We start with a 68-residue minibinder and its target, a thioesterase domain-containing protein from Actinomycetes.

The target sequence: MPSSPEADPAVAIPPTVSAPFDVELGLEFTELTADGARAQLEVKPKHLQPMGLVHGGVYCSMVESMASMAAFTWLSTRGGGGVVGVNNSTDFLRAISSGTVYGTAEPLHRGRRQQLWLVVITDDADHVIARGQVRLQNLEAPPSDG

The starting binder: MSRRQQEAVDYFEMLIRENNLSELTQYRLGYILAAALGAIESGDDDPSRAAVVRNFKRKVDYVVRRAQ

Computed backbone of the complex, before any changes:
């Protein structure tokens, strides 16, 4: 299977330029194309809620970041300006307290005005941990400087 | 990394080097660059990839102008 060029950190700027929030979260994109994204996050003590399970907000944040980045990438093939999230609906399906979680984003709808993206988060054993959908509003490109 | 991706990276690095940009502005440029790199990789041919680079340059130029 072909490997992603973005998986080789020795040859380029890291494939994801990390948002400050994604840095704090520990989210690392491993693949980003117009048709999808992959990312991972190693669970650390800061991610845990008081009972010692990964806080659902971590998954909401992963879902939001992955969907936004993938949607923006696709829109960039269309000459658009940017995207802004307008709804995030994430279900938390399996409690965990450690390990690495993996996200995969895929498009459900890519329209002129809005996009809808599905993000599925799994553990090392491919158990589904969380599943979210994000609806995004497309923004127009800035005017040409004429 | 493809030639068009390198072109986008080079332009980004030039903007960072030639301007005294805040950390927030540098993040915004990097965010736009990441999307451009993914979009270029998804392109089917050179004209499509060139259009993505042009769109990228327009967006980052706009951000830099507004930051000054």
């Amino acid at each position: 299977m072909p490997s992603s060029p973005e998986a080789d950190p020795a040859v380029a700027i890291p494939p994801t330029v990390s948002a400050p929030f994604d840095v704090e979260l520990g989210l690392e994109f491993t693949e980003l194309t117009a048709d999808g994204a992959r990312a991972q996050l190693e669970v650390k003590p800061k991610h845990l809620q008081p009972m010692g399970l990964v806080h659902g907000g971590v998954y909401c944040s992963m879902v939001e970041s992955m969907a936004s980045m993938a949607a923006f990438t696709w829109l960039s093939t269309r000459g658009g300006g940017g995207v802004v999230g307008v709804n995030n609906s994430t279900d938390f399906l399996r409690a965990i307290s450690s390990g690495t979680v993996y996200g995969t984003a895929e498009p459900l709808h890519r329209g002129r005005r809005q996009q809808l993206w599905l993000v599925v988060i799994t553990d090392d054993a491919d158990h589904v941990i969380a599943r979210g959908q994000v609806r995004l509003q497309n923004l127009e490109a800035p005017p040409s400087d004429g | 990394m493809s030639r068009r991706q390198q072109e986008a990276v080079d332009y980004f690095e030039m903007l960072i080097r030639e301007n005294n940009l805040s950390e927030l502005t540098q993040y915004r440029l990097g965010y736009i660059l990441a999307a451009a790199l993914g979009a270029i990789e998804s392109g089917d041919d050179d004209p499509s990839r060139a259009a993505v680079v042009r769109n990228f340059k327009r967006k980052v130029d706009y951000v830099v102008r507004r930051a000054q």

Every structure here is a model, and every verdict on binding is a prediction from it, not a measurement.

The binder meets the target with its second and third helices. On helix 2, Y27 lies against target loop residues S18 and A19 and the neighboring P20. Binder Y31, I32 and A35 gather around target F72, with Y31 also reaching M69. Binder A39 faces target S76 and T77, and binder S42 hydrogen-bonds to the backbone of target A34.

On helix 3, N55 touches target G79, R58 hydrogen-bonds to target S144, and Y62 rests against target P142. Binder K59 hydrogen-bonds to target S76 and the G80 backbone. Each round swaps binder residues in the incumbent, the best design so far.

## Round 1: Y31F/K59R

The Y31F/K59R variant is predicted to bind far less tightly than the incumbent. Y31, beside target M69 and F72, loses its hydroxyl, while K59, bonded to target S76 and G80, gains a bulkier charged tip. The model cannot place the variant reliably, and either swap could be responsible.

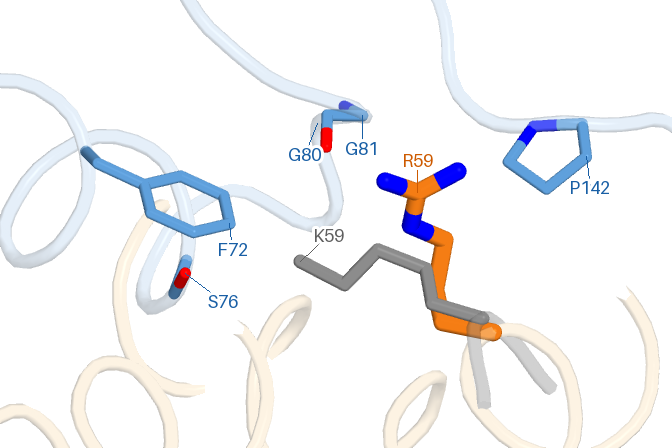
K59R near target F72, S76 and G80, overlaid on the earlier pose, with the old side chain gray, the new one orange and target residues blue. Each close-up shows one of several predicted models, with close polar atoms joined by dashes; only those that persist from model to model count as bonds in the text.

## Round 2: R58L

R58L weakens predicted binding. This helix 3 arginine hydrogen-bonds to target S144, which leucine's side chain cannot do. The variant's placement is uncertain, but a long, charged residue may suit this stretch near the target's C-terminus better.

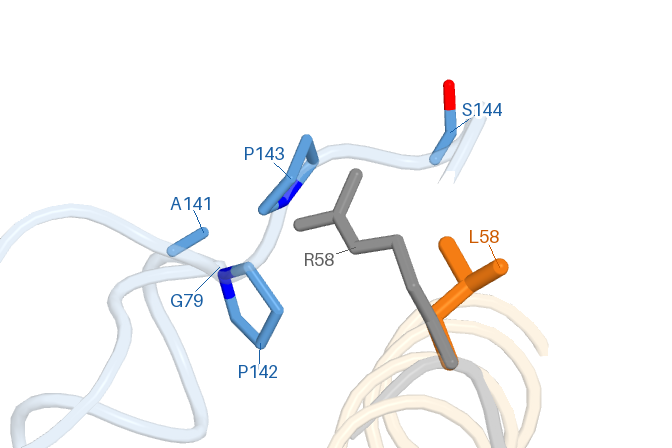
R58L beside target P142, P143 and S144.

## Round 3: A35Y

If you make A35Y, predicted binding drops sharply. The alanine sits in the middle of helix 2, directly against target F72. No convincing complex emerges, probably because a ring cannot fit in the space a methyl group occupies.

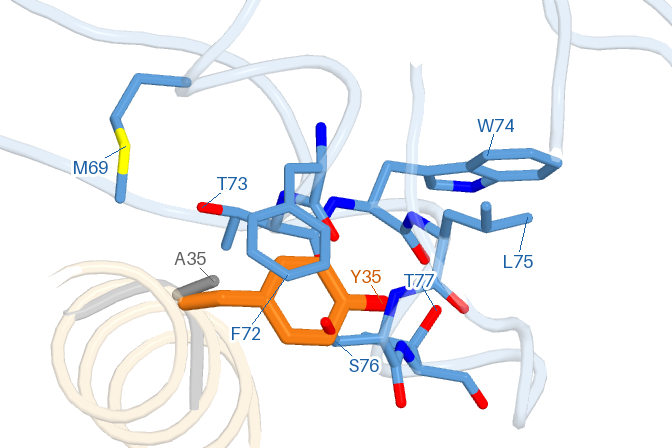
A35Y near target M69, F72 and T73, overlaid on the earlier pose.

## Round 4: Y27Q/G30I

It seems that Y27Q/G30I is unfavorable to predicted binding. On helix 2, Y27 covers target S18, A19 and P20, and G30 grazes target V17. Losing the ring or crowding the glycine's spot could explain it, but there is no dependable pose to judge from.

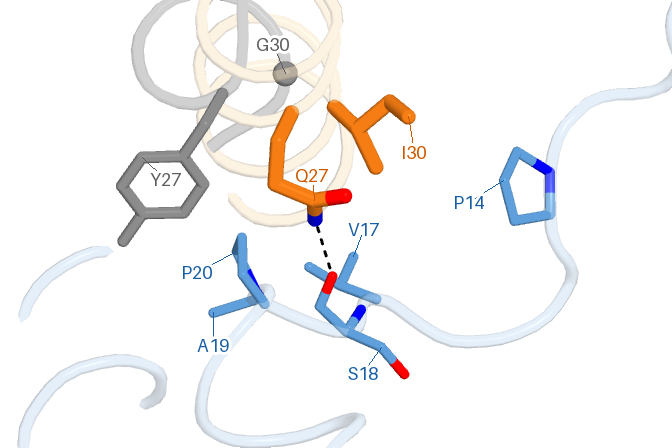
Y27Q/G30I with target V17, S18, A19 and P20.

## Round 5: A39R

The A39R complex is predicted to be much weaker than the incumbent's. Here helix 2 comes close to target S76 and T77. Arginine likely needs more room than this junction offers, and the model finds no trustworthy arrangement.

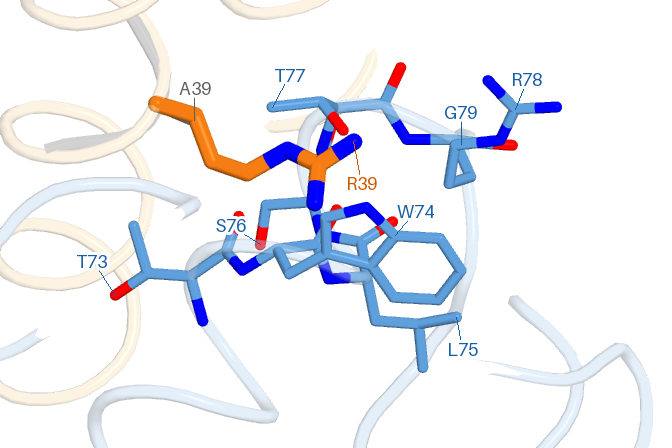
A39R near target S76 and T77, overlaid on the earlier pose.

## Round 6: K59L

K59L greatly strengthens predicted binding and becomes the incumbent. Leucine gives up the hydrogen bonds to target S76 and G80, keeps contact with G81 and P142, and now reaches F72. Elsewhere, binder Y27 lets go of target S18, and binder A39 of target T77. Apparently a nonpolar side chain between the phenylalanine and proline rings is worth more than the lysine's polar bonds.

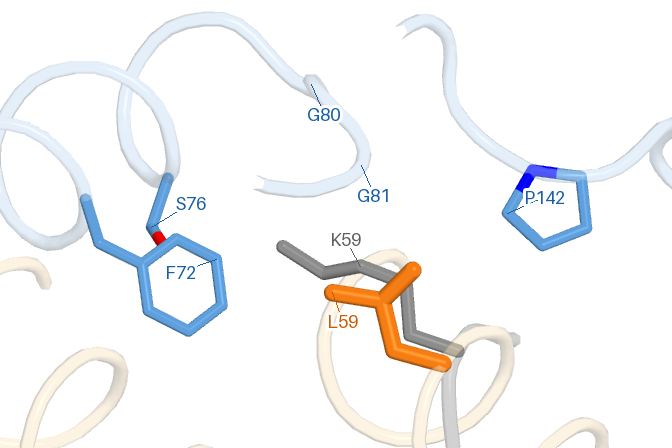
K59L among target F72, S76, G80, G81 and P142.

## Round 7: R58Y/L59F

If you make R58Y/L59F, predicted binding falls steeply. In the incumbent, R58 hydrogen-bonds to the backbone of target P142, and L59 touches target F72, G81 and P142. With adjacent rings on helix 3 the pose becomes unreliable, and this round cannot separate their effects.

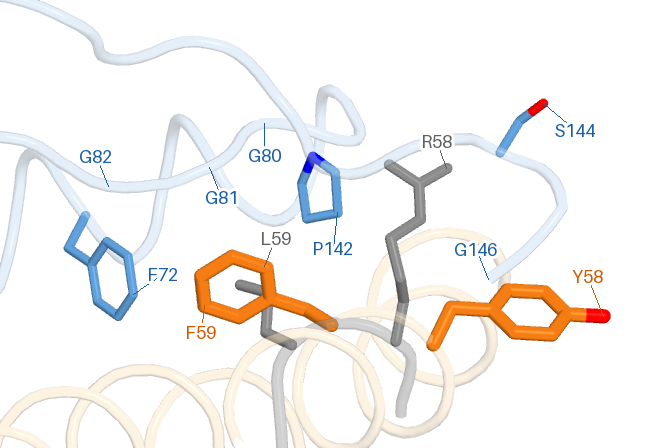
R58Y/L59F near target F72, P142 and S144.

## Round 8: L24M/R58Q

L24M/R58Q looks strongly unfavorable to predicted binding. L24, early in helix 2, has no lasting target contact, so suspicion falls on losing R58 beside target P142 and S144. Glutamine is polar but shorter and uncharged. No credible pose is available to check that explanation.

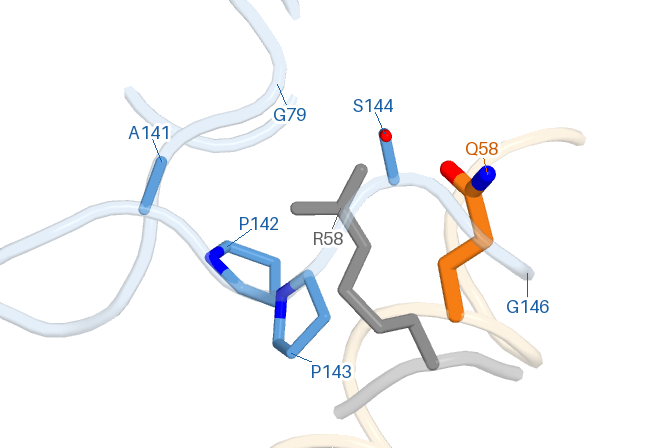
R58Q beside target P142, P143 and S144.

## Round 9: Y31K/V52L

The Y31K/V52L variant is expected to bind far less tightly. Y31 lies against target A19, M69 and F72, while V52, on helix 3, only brushes target S76 and T77. The model cannot settle on a complex. A charge on that nonpolar patch is a plausible cause, though the larger leucine may contribute.

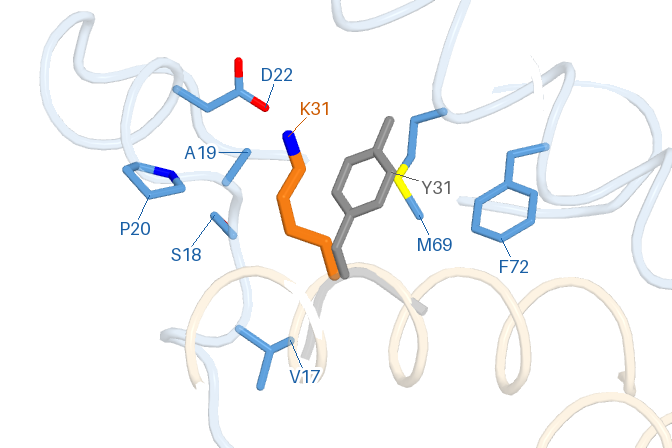
Y31K near target A19, M69 and F72, overlaid on the earlier pose.

## Round 10: L37I/Y62T

L37I/Y62T greatly weakens predicted binding. L37, on helix 2, hardly reaches target I13, whereas Y62, on helix 3, leans on target P142. Aromatic rings pair well with proline, so shrinking Y62 is the likelier cause, although the variant's pose is too uncertain to tell.

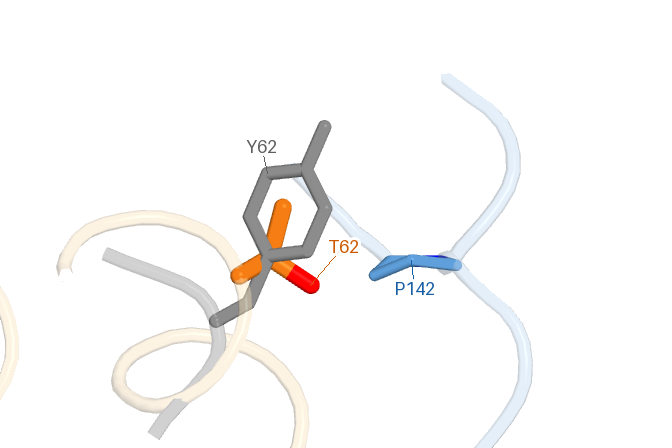
Y62T beside target P142.

## Round 11: M1L/L24Q/G43L

If you make M1L/L24Q/G43L, predicted binding goes up, and all three swaps carry forward. Position 1 loses a faint contact with target I13, and position 24 stays clear of the target. In the loop after helix 2, L43 reaches target T77, where glycine had no steady contact. That added nonpolar surface may explain the gain, but the swap is not tested alone.

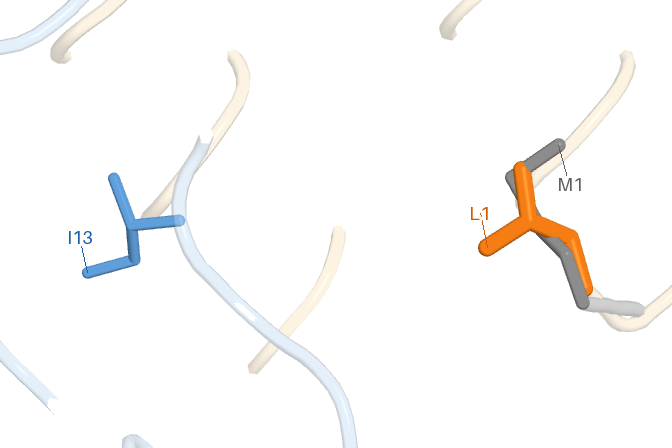
M1L with target I13.

## Round 12: A35D/A39T/S42H

It seems that A35D/A39T/S42H is very unfavorable to predicted binding. Along helix 2, it puts a charge where A35 meets target F72, adds a branch opposite target S76, and replaces the serine bonded to target A34. Any of these could explain why the binder no longer docks convincingly.

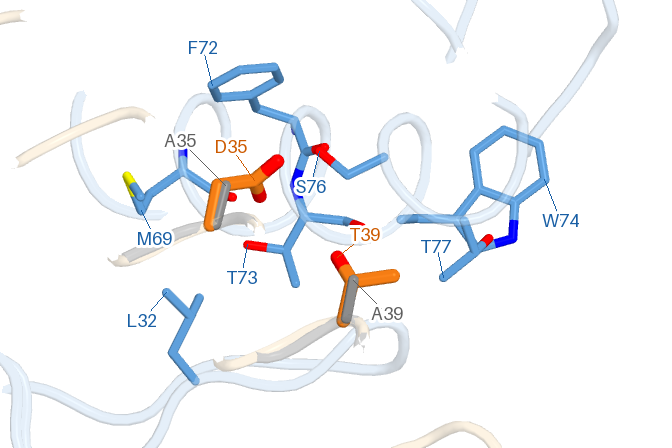
A35D/A39T near target F72, S76 and T77, overlaid on the earlier pose.

## Round 13: A35L/E41T

The A35L/E41T complex is predicted to be far weaker. Both sit on helix 2, but E41 has no persistent target contact, while A35 presses against target F72. The pose is again unreliable. Leucine is nonpolar like alanine, which suggests that size is the difficulty at position 35.

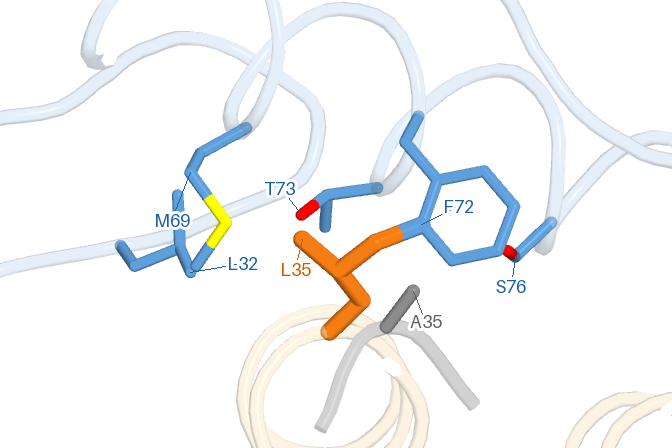
A35L near target M69, F72 and T73.

## Round 14: L59F/D61N

L59F/D61N strengthens predicted binding and takes over as incumbent. On helix 3, F59 keeps target F72, G81 and P142 but drops A141, and binder Y62 gains target P143. N61 stays away from the target. The ring plausibly fills the nonpolar site better, though removing the aspartate's charge may also help. In hindsight, R58Y is the likelier problem in round 7.

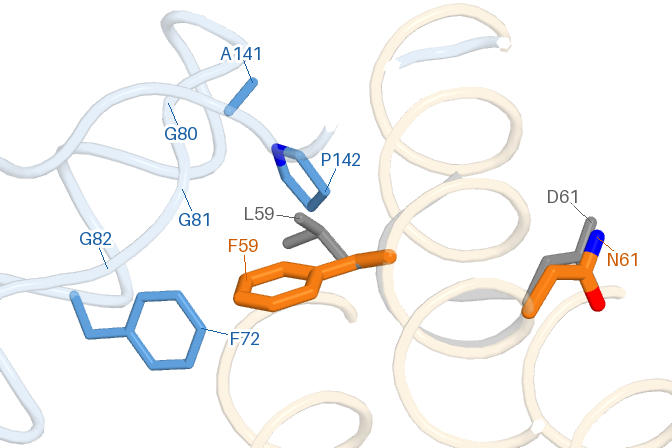
L59F/D61N with target F72, G81, A141 and P142.

## Round 15: Y31M/L37I/R58V

If you make Y31M/L37I/R58V, predicted binding drops a long way. M31 keeps target M69 and gains S18 but loses F72. V58 still touches target S144, and position 37 remains out of contact. The whole binder shifts, parting its A39 from target T77 and its N55 from target G79. The tyrosine, the arginine or both may help hold it in register.

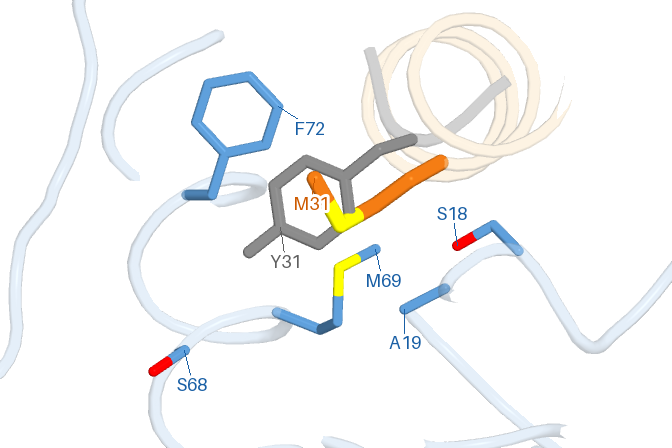
Y31M near target S18, M69 and F72.

## Round 16: Y27W/A35I

Y27W/A35I appears highly unfavorable to predicted binding. On helix 2, W27 keeps target P20 but loses A19, and I35 adds target M69 to F72 and T73. Binder R58 gains target P143, yet binder I32 loses target F72 and binder A39 loses target T77. The extra bulk may prop the helix away from the surface.

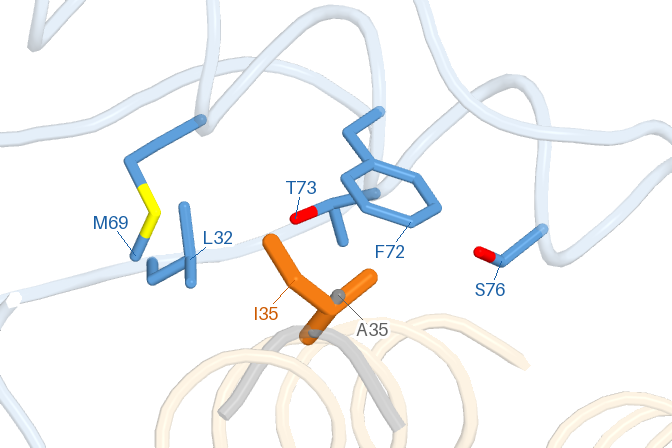
A35I near target M69, F72 and T73.

## Round 17: I32T/F59A

The I32T/F59A variant is predicted to bind less tightly. Both swaps shrink side chains that meet target F72, one from each helix. T32 only skims that ring, and A59 retains just a faint touch of target P142. Binder A39 and N55 also lose their contacts with target T77 and G79. The nonpolar center is probably left underfilled.

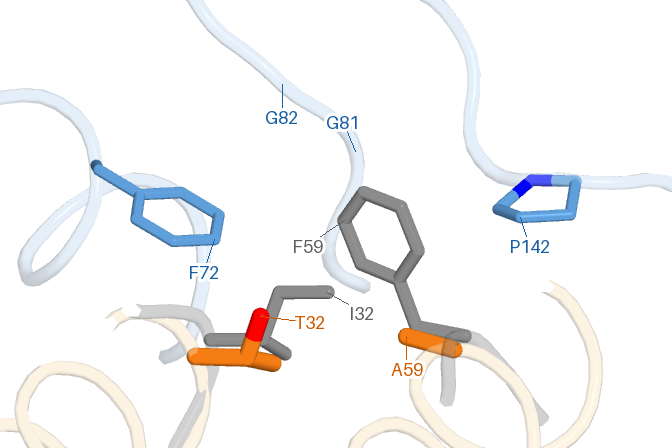
I32T/F59A with target F72, G81 and P142.

## Round 18: E41Q/L43A/F59M

E41Q/L43A/F59M weakens predicted binding. Position 41 loses its light touch on target P9 and A10, and A43 falls short of target T77. M59 keeps target F72 and G81 but misses P142, while binder Y62 loses target P143. Reduced nonpolar coverage is a reasonable explanation, though no single swap can be blamed.

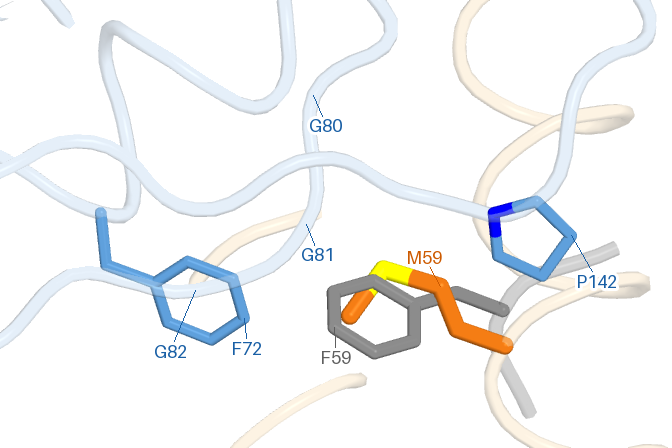
F59M near target F72, G81 and P142.

## Round 19: A34V

If you make A34V in the binder, predicted binding goes down. This helix 2 alanine lightly touches target V17, L32 and M69. Valine makes firmer contact with target I13 and M69, and binder F12 gains target V17. The contacts do not explain the loss, though valine's poorer fit in helices could contribute.

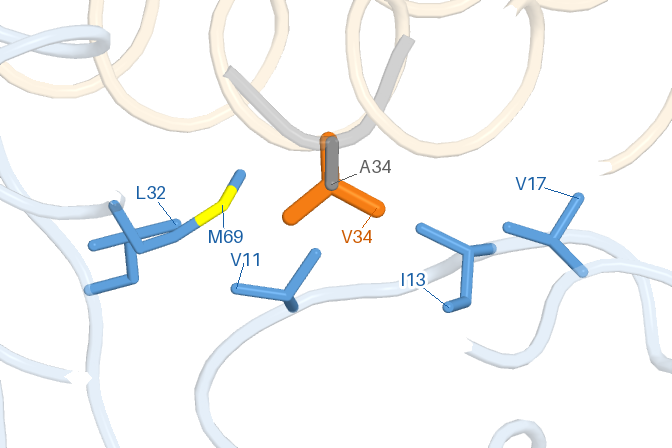
Binder A34V among target I13, V17, L32 and M69.

## What this target wants

The best design comes from round 14 and carries M1L/L24Q/G43L/K59F/D61N relative to the start. Its interface is modeled confidently, and its predicted binding is far stronger than the starting design's.

Its sequence: LSRRQQEAVDYFEMLIRENNLSEQTQYRLGYILAAALGAIESLDDDPSRAAVVRNFKRFVNYVVRRAQ

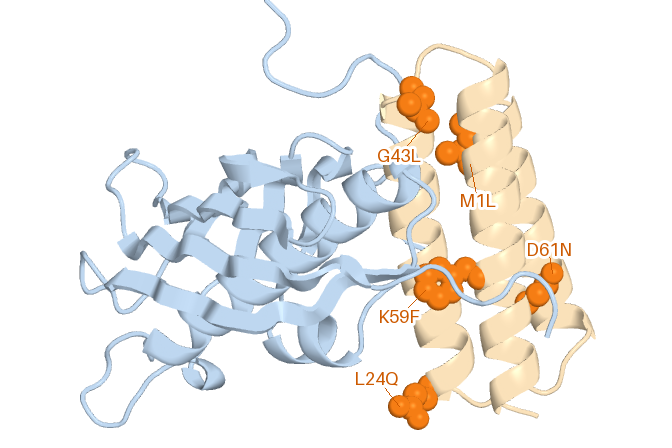
The whole final complex, with the target pale blue, the binder pale orange and side chains that differ from the start as orange spheres.

The predictions favor a nonpolar cluster around target F72, built from binder Y31, I32, A35 and F59. The clearest lesson is at position 59, where leucine alone far outperforms a hydrogen-bonding lysine, and phenylalanine, paired with D61N, does better still.

Around that center, they favor keeping tyrosines at binder positions 27 and 62, against target P20 and P142, and arginine at 58 beside target S144. Binder L43 appears useful against target T77, while S42 and N55 bond to the target's backbone, although none of these is tested alone.

The predictions also favor staying small where helix 2 runs close to the target, with alanine at binder positions 34, 35 and 39. They argue against bulk there, against charge next to target F72, and against trimming the large side chains that cover the target's rings.